Mutations in a minibinder directed at the flagellar protein FliJ

The surface of FliJ covered by the binder ran along two helical stretches and the loop between them, with leucines and aromatic side chains in the middle and charged residues toward the edges. The target came from an unclassified Erythrobacter, and the binder was a three-helix design of 69 residues. All structures and binding changes described here were computed, and none was measured.

Target sequence: MAMARTGRSGRLERIARLRAVDRLRAAESVATSGEQFDRLALLAERSRQLVNDYDSPEKSVTGGMLTYHLAFRGQLAALSHRTRNDAREAERRVEVARGDLAAADRRSEMVDKRLRVERRNAFAAAERKDWHGT

Starting binder sequence: DDDDDEERLEYLSRLYRSVVRAGKALEEIYDEAKEEEDDESGEKLLETIEKAMNNAGGAQQFLIRAMQQ

Here is the predicted structure of the unmutated complex.
């Protein structure tokens, strides 16, 4: 505890390092999941615009041509639905990653707070040693 | 009848141009997805886009033949 690190201070420092690694990994997960969400959100928006922009003349025509148009429009709609769902899933993964980071931050802060107390106690003990003329 | 043929060709031409635009947009979406995706979920998305692109190509060929008749 004084100038030398005690078992408690050494254990807290080891735990603090582990919590810092966990926090860094959680932060990286937020960053990577955020990038994935941004890409899928862009694809979903482009797919939605594709459906909206697809020109479909409303004239009465032969059944073959109408059937063909409806089938292709259905495929564009299916793509848009797929990319929207993928973007929503990616968004949920970001939310989970942010929650994990918040939890890792809380655990790291708790240990860091205890470490500051232990270091303050060590500093105070060293000053008492100086006053006693060692 | 010349008016009916002209209306039919106009309709087919509009639909053809719409399919061509959709196909180009699908190719752009595919290229972006291909560069960014490297897992199983991304592979299935690329398959979905690829199927739509193949159908756009088939549609273009069908409409070309229809406009020639």
């Amino acid at each position: 505890m004084a100038m030398a690190r005690t078992g408690r201070s050494g254990r807290l420092e080891r735990i603090a390092r582990l919590r810092a690694v966990d926090r860094l990994r959680a932060a990286e997960s937020v960053a990577t999941s955020g990038e994935q969400f941004d890409r899928l959100a862009l694809l979903a928006e482009r797919s939605r615009q594709l459906v909206n922009d697809y020109d479909s003349p409303e004239k009465s025509v032969t059944g073959g041509m109408l059937t063909y148009h409806l089938a292709f429009r259905g495929q564009l709609a299916a793509l848009s639905h797929r990319t929207r769902n993928d973007a929503r899933e990616a968004e949920r993964r970001v939310e989970v990653a942010r929650g994990d980071l918040a939890a890792a931050d809380r655990r790291s802060e708790m240990v860091d707070k205890r470490l500051r107390v232990e270091r303050r106690n060590a500093f105070a003990a060293a000053e008492r040693k100086d006053w006693h003329g060692t | 009848d010349d008016d009916d043929d002209e209306e039919r060709l106009e309709y087919l031409s509009r639909l053809y141009r719409s399919v061509v635009r959709a196909g180009k947009a699908l190719e752009e979406i595919y290229d972006e997805a291909k560069e960014e995706e490297d897992d199983e979920s991304g592979e299935k998305l690329l398959e979905t886009i690829e199927k739509a692109m193949n159908n756009a190509g088939g549609a273009q060929q069908f409409l070309i033949r229809a406009m020639q008749q």

Each round applied two binder mutations to the current lead, the best design up to that point, and was compared with it.

Round 1 introduced L45F and A66F. In helix 2, L45 lightly touched target L40, L43, R82, T83 and D86, while A66 in helix 3 grazed target M65. Taken together, the mutations appeared to strongly disfavor predicted binding. The model could not place the variant with confidence, so no contacts could be assigned. Either ring may have been too bulky for its site.

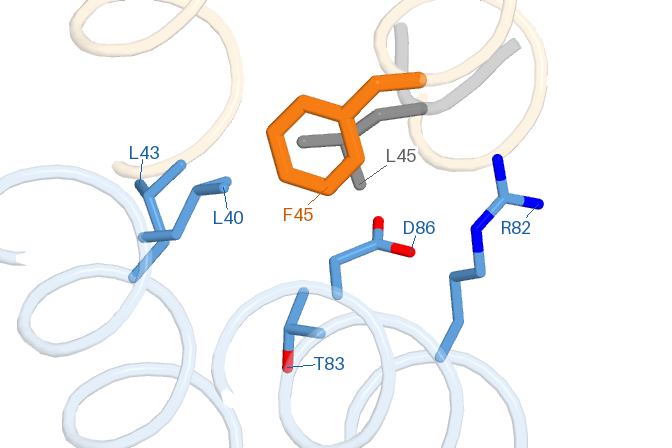
L45F (old side chain gray, new orange) overlaid on the earlier pose, with target L40, L43, R82, T83 and D86 in blue. These views use one predicted model apiece and draw its polar contacts as dashes; some don't hold up in repeat predictions, and the text doesn't count them.

Round 2 combined L26V and E32K in helix 1. L26 packed against target L50 and L76, and E32 formed a salt bridge with target R46. The variant was predicted to bind less tightly than the current lead. V26 scarcely reached the two leucines, and K32 rested on target L43 with its positive charge near R46. Looser packing and charge repulsion could each have contributed, and a new contact between binder F62 and target G64 did not make up the difference.

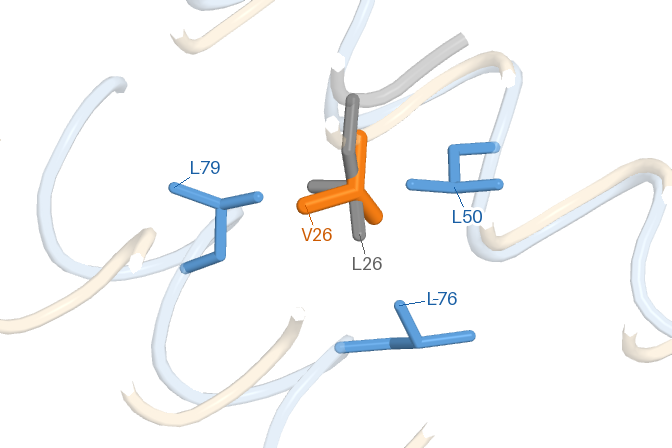
L26V with target L50, L76 and L79.

Round 3 paired L26F, at the same leucine contact, with K44V in helix 2, where the lysine brushed target R82. The prediction was a large regression from the current lead, with no reliable binding pose. Phenylalanine may have crowded the target leucines, although valine, a poor helix former, could also have unsettled helix 2.

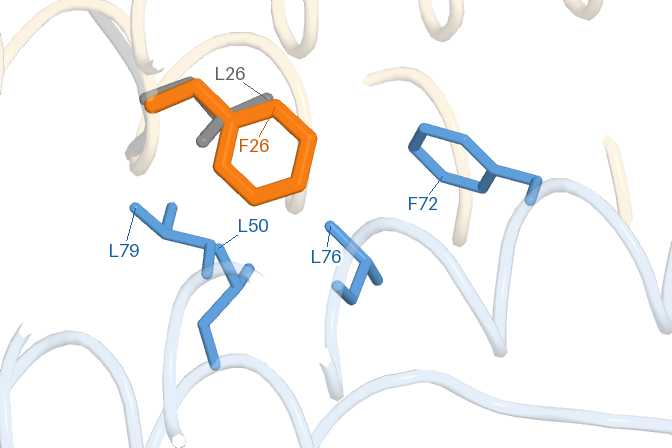
L26F overlaid on the earlier pose, with target L50, F72, L76 and L79.

Round 4 tested E7R and I29Q in helix 1. E7 had no persistent target contact, whereas I29 packed against target L43 and R46. The pair greatly weakened predicted affinity, and the binder's position became uncertain. Placing a polar amide at a hydrophobic contact was the more evident liability, but its effect was not separated from that of the charge reversal.

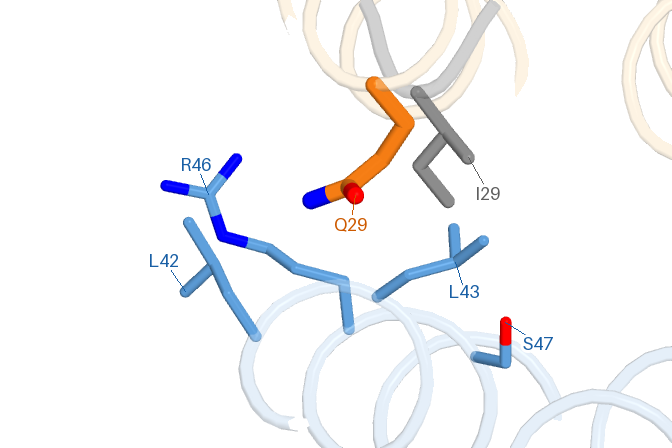
I29Q with target L42, L43, R46 and S47.

Round 5 brought Y11G and L45I. Y11, early in helix 1, lay against target P57, V61 and M65, and L45 made only the light contacts described above. The variant showed improved predicted binding and became the current lead. G11 had no lasting contact, I45 packed on target T83, and binder S41 gained a hydrogen bond to target D86. Isoleucine may have seated helix 2 better, or removing the tyrosine may have let the binder settle differently. In either case, the ring at position 11 was dispensable.

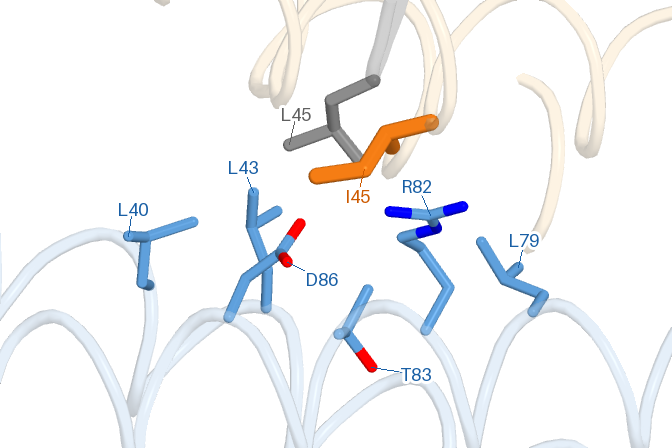
L45I with target L40, L43, L79, R82, T83 and D86.

Round 6 made L26M and G58V. L26 now sat against target L50, F72 and L76, and G58 in helix 3 just reached target Y68. Under these mutations, predicted affinity went down. M26 kept the same partners and V58 packed on Y68, but binder L15 lost its contact with target M65. These contacts did not clearly explain the decline, though flexible methionine may have fitted less snugly than leucine.

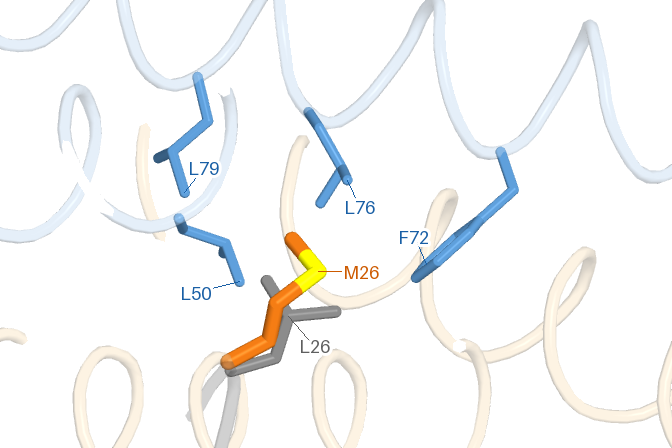
L26M with target L50, F72, L76 and L79.

Round 7 introduced A56G and A59Y. A56, in the loop before helix 3, packed on target F72, and A59, within that helix, packed on target Y68. Together, the mutations appeared to favor binding in the model, and both were carried forward. G56 made no stable contact, while Y59 packed on F72 and binder G57 formed a backbone-to-backbone hydrogen bond with it. Binder A22 and S41 gained packing on target Y54 and D86, respectively, although binder N55 left F72 and binder L15 and L63 left target M65. Glycine may have let the loop adjust as the tyrosine supplied a broader partner for F72.

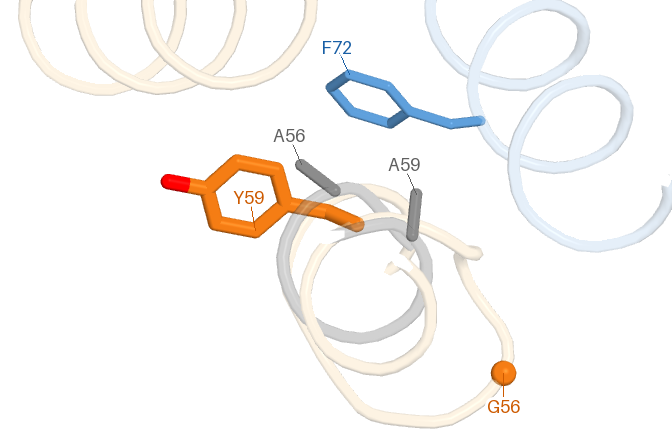
A59Y and A56G with target F72, the earlier binder overlaid on the new pose.

Round 8 combined E32K and F62I. E32 packed on target L43 and paired with target R46, while F62 in helix 3 lay against target M65, Y68 and H69. The variant was predicted to bind far less tightly than the current lead and had no dependable pose. As in round 2, a lysine at position 32 could have been repelled by R46. The shorter, branched isoleucine may also have covered the site of F62 poorly.

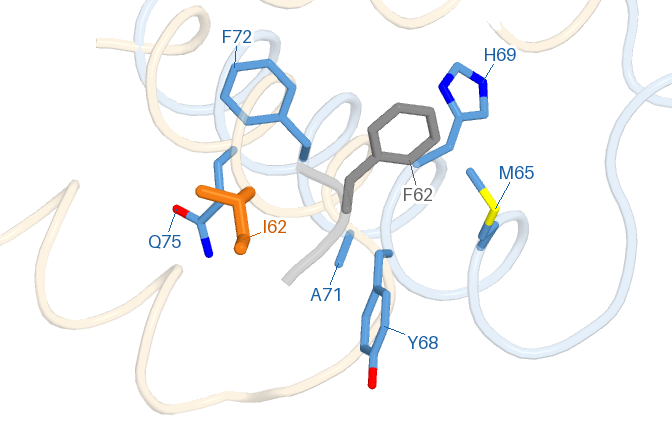
F62I overlaid on the earlier pose, with target M65, Y68, H69, A71, F72 and Q75.

Round 9 paired L26F with A33I in helix 1. L26 was set among target L50, F72 and L76, and A33 grazed target L43. The computed result was a large regression, again without a trustworthy pose. L26F had now accompanied a steep decline with two different partners, suggesting that the site could not hold a ring, although added bulk at position 33 may have contributed.

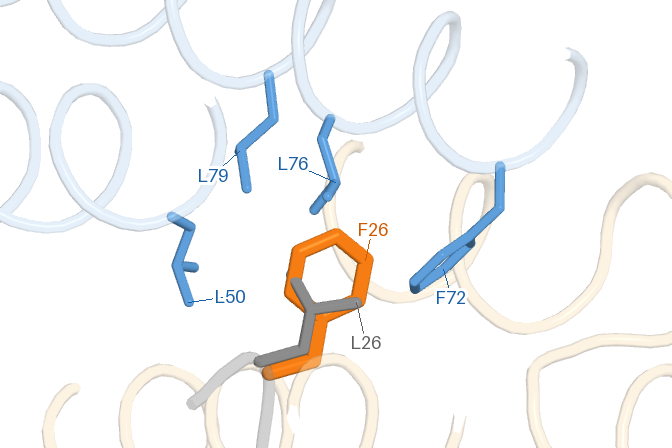
L26F with target L50, F72, L76 and L79.

Round 10 tested G23V and G58I. G23 in helix 1 lightly touched target F72, and G58 skimmed target Y68, A71 and F72. The pair left predicted affinity essentially as it was, and the current lead was retained. V23 packed on F72 and I58 on Y68, and binder S18 gained a hydrogen bond to the backbone of target D55. Among other shifts, binder L15 drew away from target V61 and H69, so gains and losses may have cancelled. The tolerance of isoleucine here also pointed toward L26M, rather than branching at position 58, as the cost in round 6.

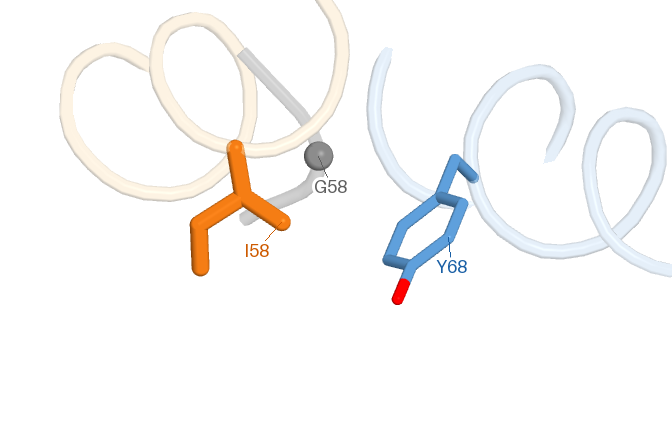
G58I with target Y68, the earlier binder overlaid on the new pose.

Round 11 brought E32D and S41H. E32 contacted target L43 and R46 as before, and S41 in helix 2 rested on target D86. The variant showed essentially unchanged predicted binding and was not adopted. D32 preserved the salt bridge to R46, while H41 only grazed target D86 and E89. Binder Y59 gained packing on target Y68 and H69, but the backbone hydrogen bond from binder G57 was lost. A shorter acid seemed acceptable at position 32.

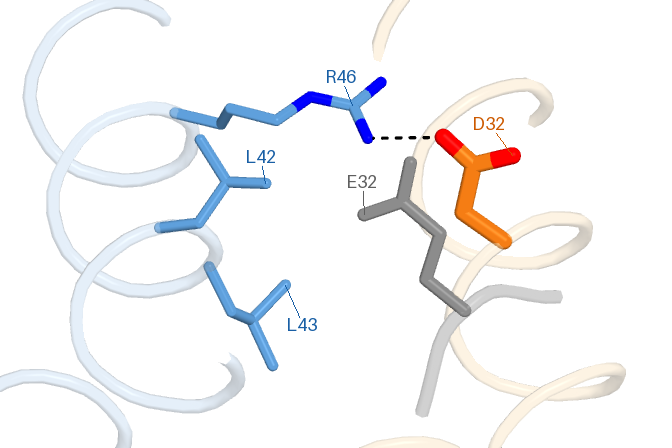
E32D with target L42, L43 and R46.

Round 12 made I45V and F62M. I45 packed on target T83, and F62 on target M65, Y68 and H69. Under these mutations, predicted affinity held roughly steady, and the current lead stayed in place. V45 packed on target R82 and T83. M62 kept only Y68, but binder L63 reached M65 and binder Y59 reached Y68 and H69. Valine probably served much as isoleucine had, and neighboring residues may have compensated for the missing ring.

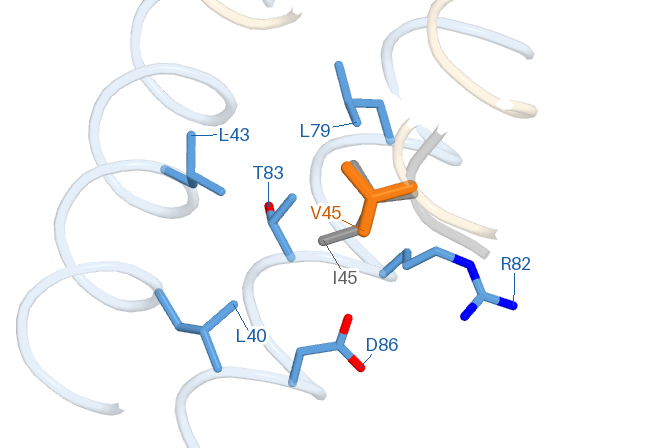
I45V with target L40, L43, L79, R82, T83 and D86.

Round 13 introduced T48S and F62W. T48 in helix 2 lay against target A78 and L79, and F62 occupied its site on target M65, Y68 and H69. Taken together, the mutations appeared about neutral for predicted binding, and neither was kept. S48 made only glancing contacts, W62 packed on target G64, M65 and Y68, and binder N55 gained a hydrogen bond to target Q75. Position 62 thus seemed to accommodate large side chains of different shapes.

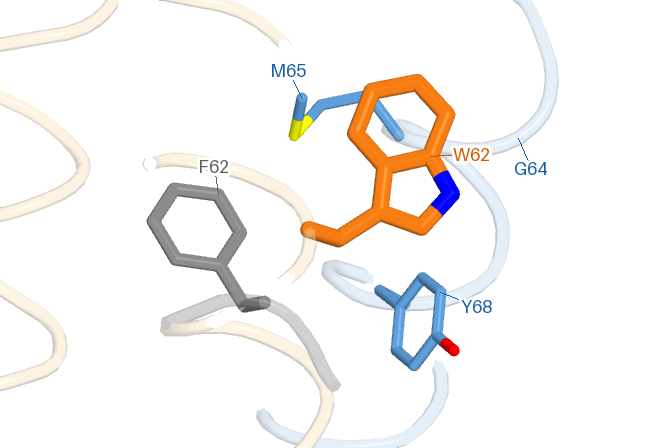
F62W with target G64, M65 and Y68, the earlier binder overlaid on the new pose.

Round 14 combined A52H and A66W. A52 in helix 2 packed on target Q75, and A66 just touched target M65. The variant was expected to bind far less tightly than the current lead and could not be confidently positioned. Histidine may not have fitted where a methyl group already met the target. Alternatively, since round 1 had also placed a ring at position 66, that site may have lacked room.

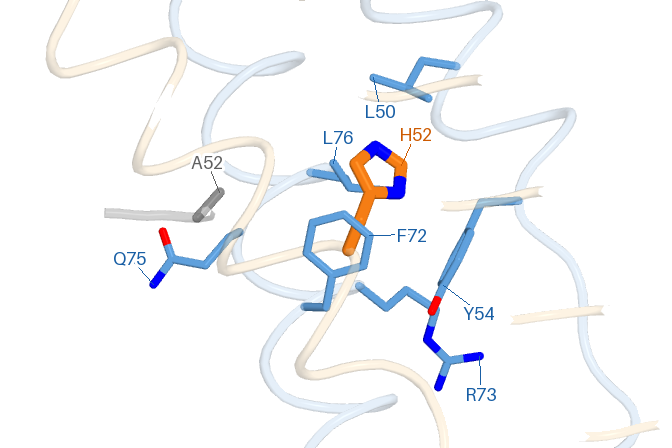
A52H overlaid on the earlier pose, with target L50, Y54, F72, R73, Q75 and L76.

Round 15 paired S18R with E32A in helix 1. S18 packed on target Y54, and E32 still contacted target L43 and formed its salt bridge with R46. The prediction was an improvement, and this variant became the current lead. R18 packed on target Y54 and S56, hydrogen-bonded to the backbone of both, and formed a salt bridge with target E58. A32 only brushed L43 and R46. The arginine's length and positive charge plausibly suited the exposed backbone and acidic side chain of the target loop, though its contribution was not isolated. The salt bridge at position 32 was evidently not essential.

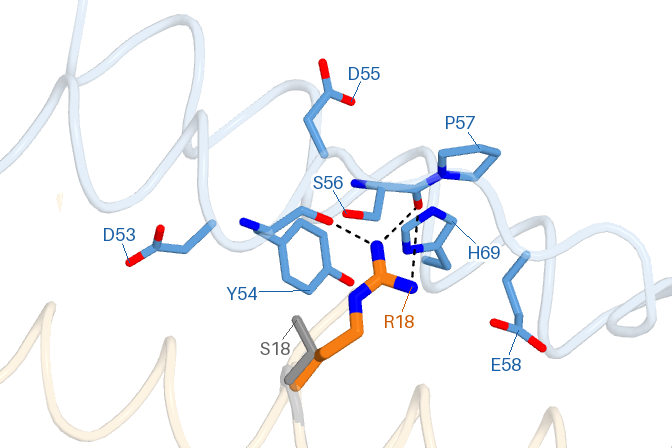
S18R with target D53, Y54, D55, S56, P57, E58 and H69.

Round 16 tested L15A and R21K in helix 1. L15 packed on target V61 and H69, whereas R21 had no consistent target contact. The pair sharply weakened predicted affinity. A15 scarcely touched V61, and K21 remained clear of the target. Binder R18 lost its packing and hydrogen bond at target S56, and binder A52 separated from target Q75. L15A was the likelier cause. Because the V61 and H69 contacts had lapsed without penalty in rounds 10, 12 and 13, the leucine's bulk may have mattered more for supporting the nearby interface than for those particular contacts.

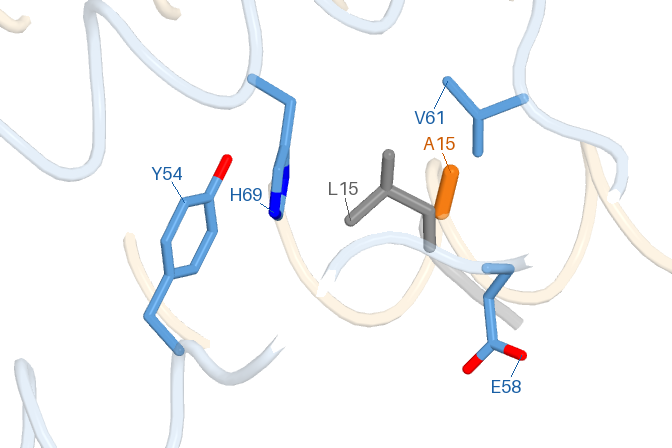
L15A with target Y54, E58, V61 and H69.

Round 17 brought E28K and K44Y. E28 in helix 1 lightly touched target R46, and K44 packed on target R82. The variant showed greatly reduced predicted binding, with no credible pose. K28 may have been repelled by R46, as proposed for K32. Position 44 had also been changed in the steep decline of round 3, so losing that lysine could have mattered as well.

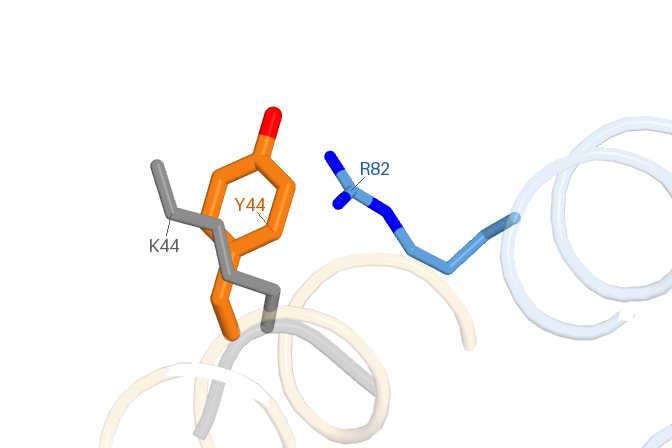
K44Y overlaid on the earlier pose, with target R82.

The best design overall was that of round 15, carrying Y11G, S18R, E32A, L45I, A56G and A59Y. It was predicted to bind far better than the starting design, with a confidently modelled interface.

Final binder sequence: DDDDDEERLEGLSRLYRRVVRAGKALEEIYDAAKEEEDDESGEKILETIEKAMNNGGGYQQFLIRAMQQ

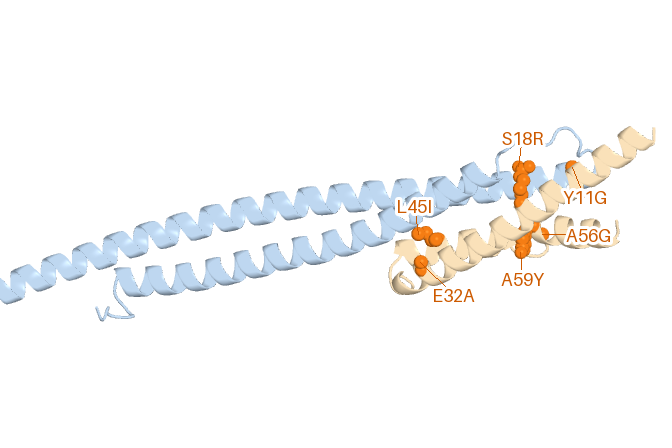
The final complex, with the target in pale blue, the binder in pale orange and the side chains that differ from the start as orange spheres.

Overall, the predictions favored a hydrophobic center with polar contacts at its ends. Binder L26 fitted among target L50, F72 and L76, and every variant replacing it fared worse. Binder V19 and A22 covered target Y54 and F72, and I29 packed on target R46. Near the target loop, the preferred combination was leucine at binder position 15 and arginine at 18, reaching the target backbone and E58. Helix 2 favored a compact, branched residue at 45 against target R82 and T83, with T48 and I49 on target L79. Helix 3 favored tyrosine at 59 against target F72, together with glycine at 56, and accepted phenylalanine, methionine or tryptophan at 62 against target Y68.

The predictions argued against lysine at binder positions 28 and 32 near target R46, although alanine served at 32. They also disfavored variants with rings at 26, 45, 52 or 66, glutamine at 29, alanine at 15, isoleucine at 62 or a replacement for K44. Because every mutation was made as part of a pair, these preferences remained inferences, firmest where the pattern recurred, as at positions 26 and 32.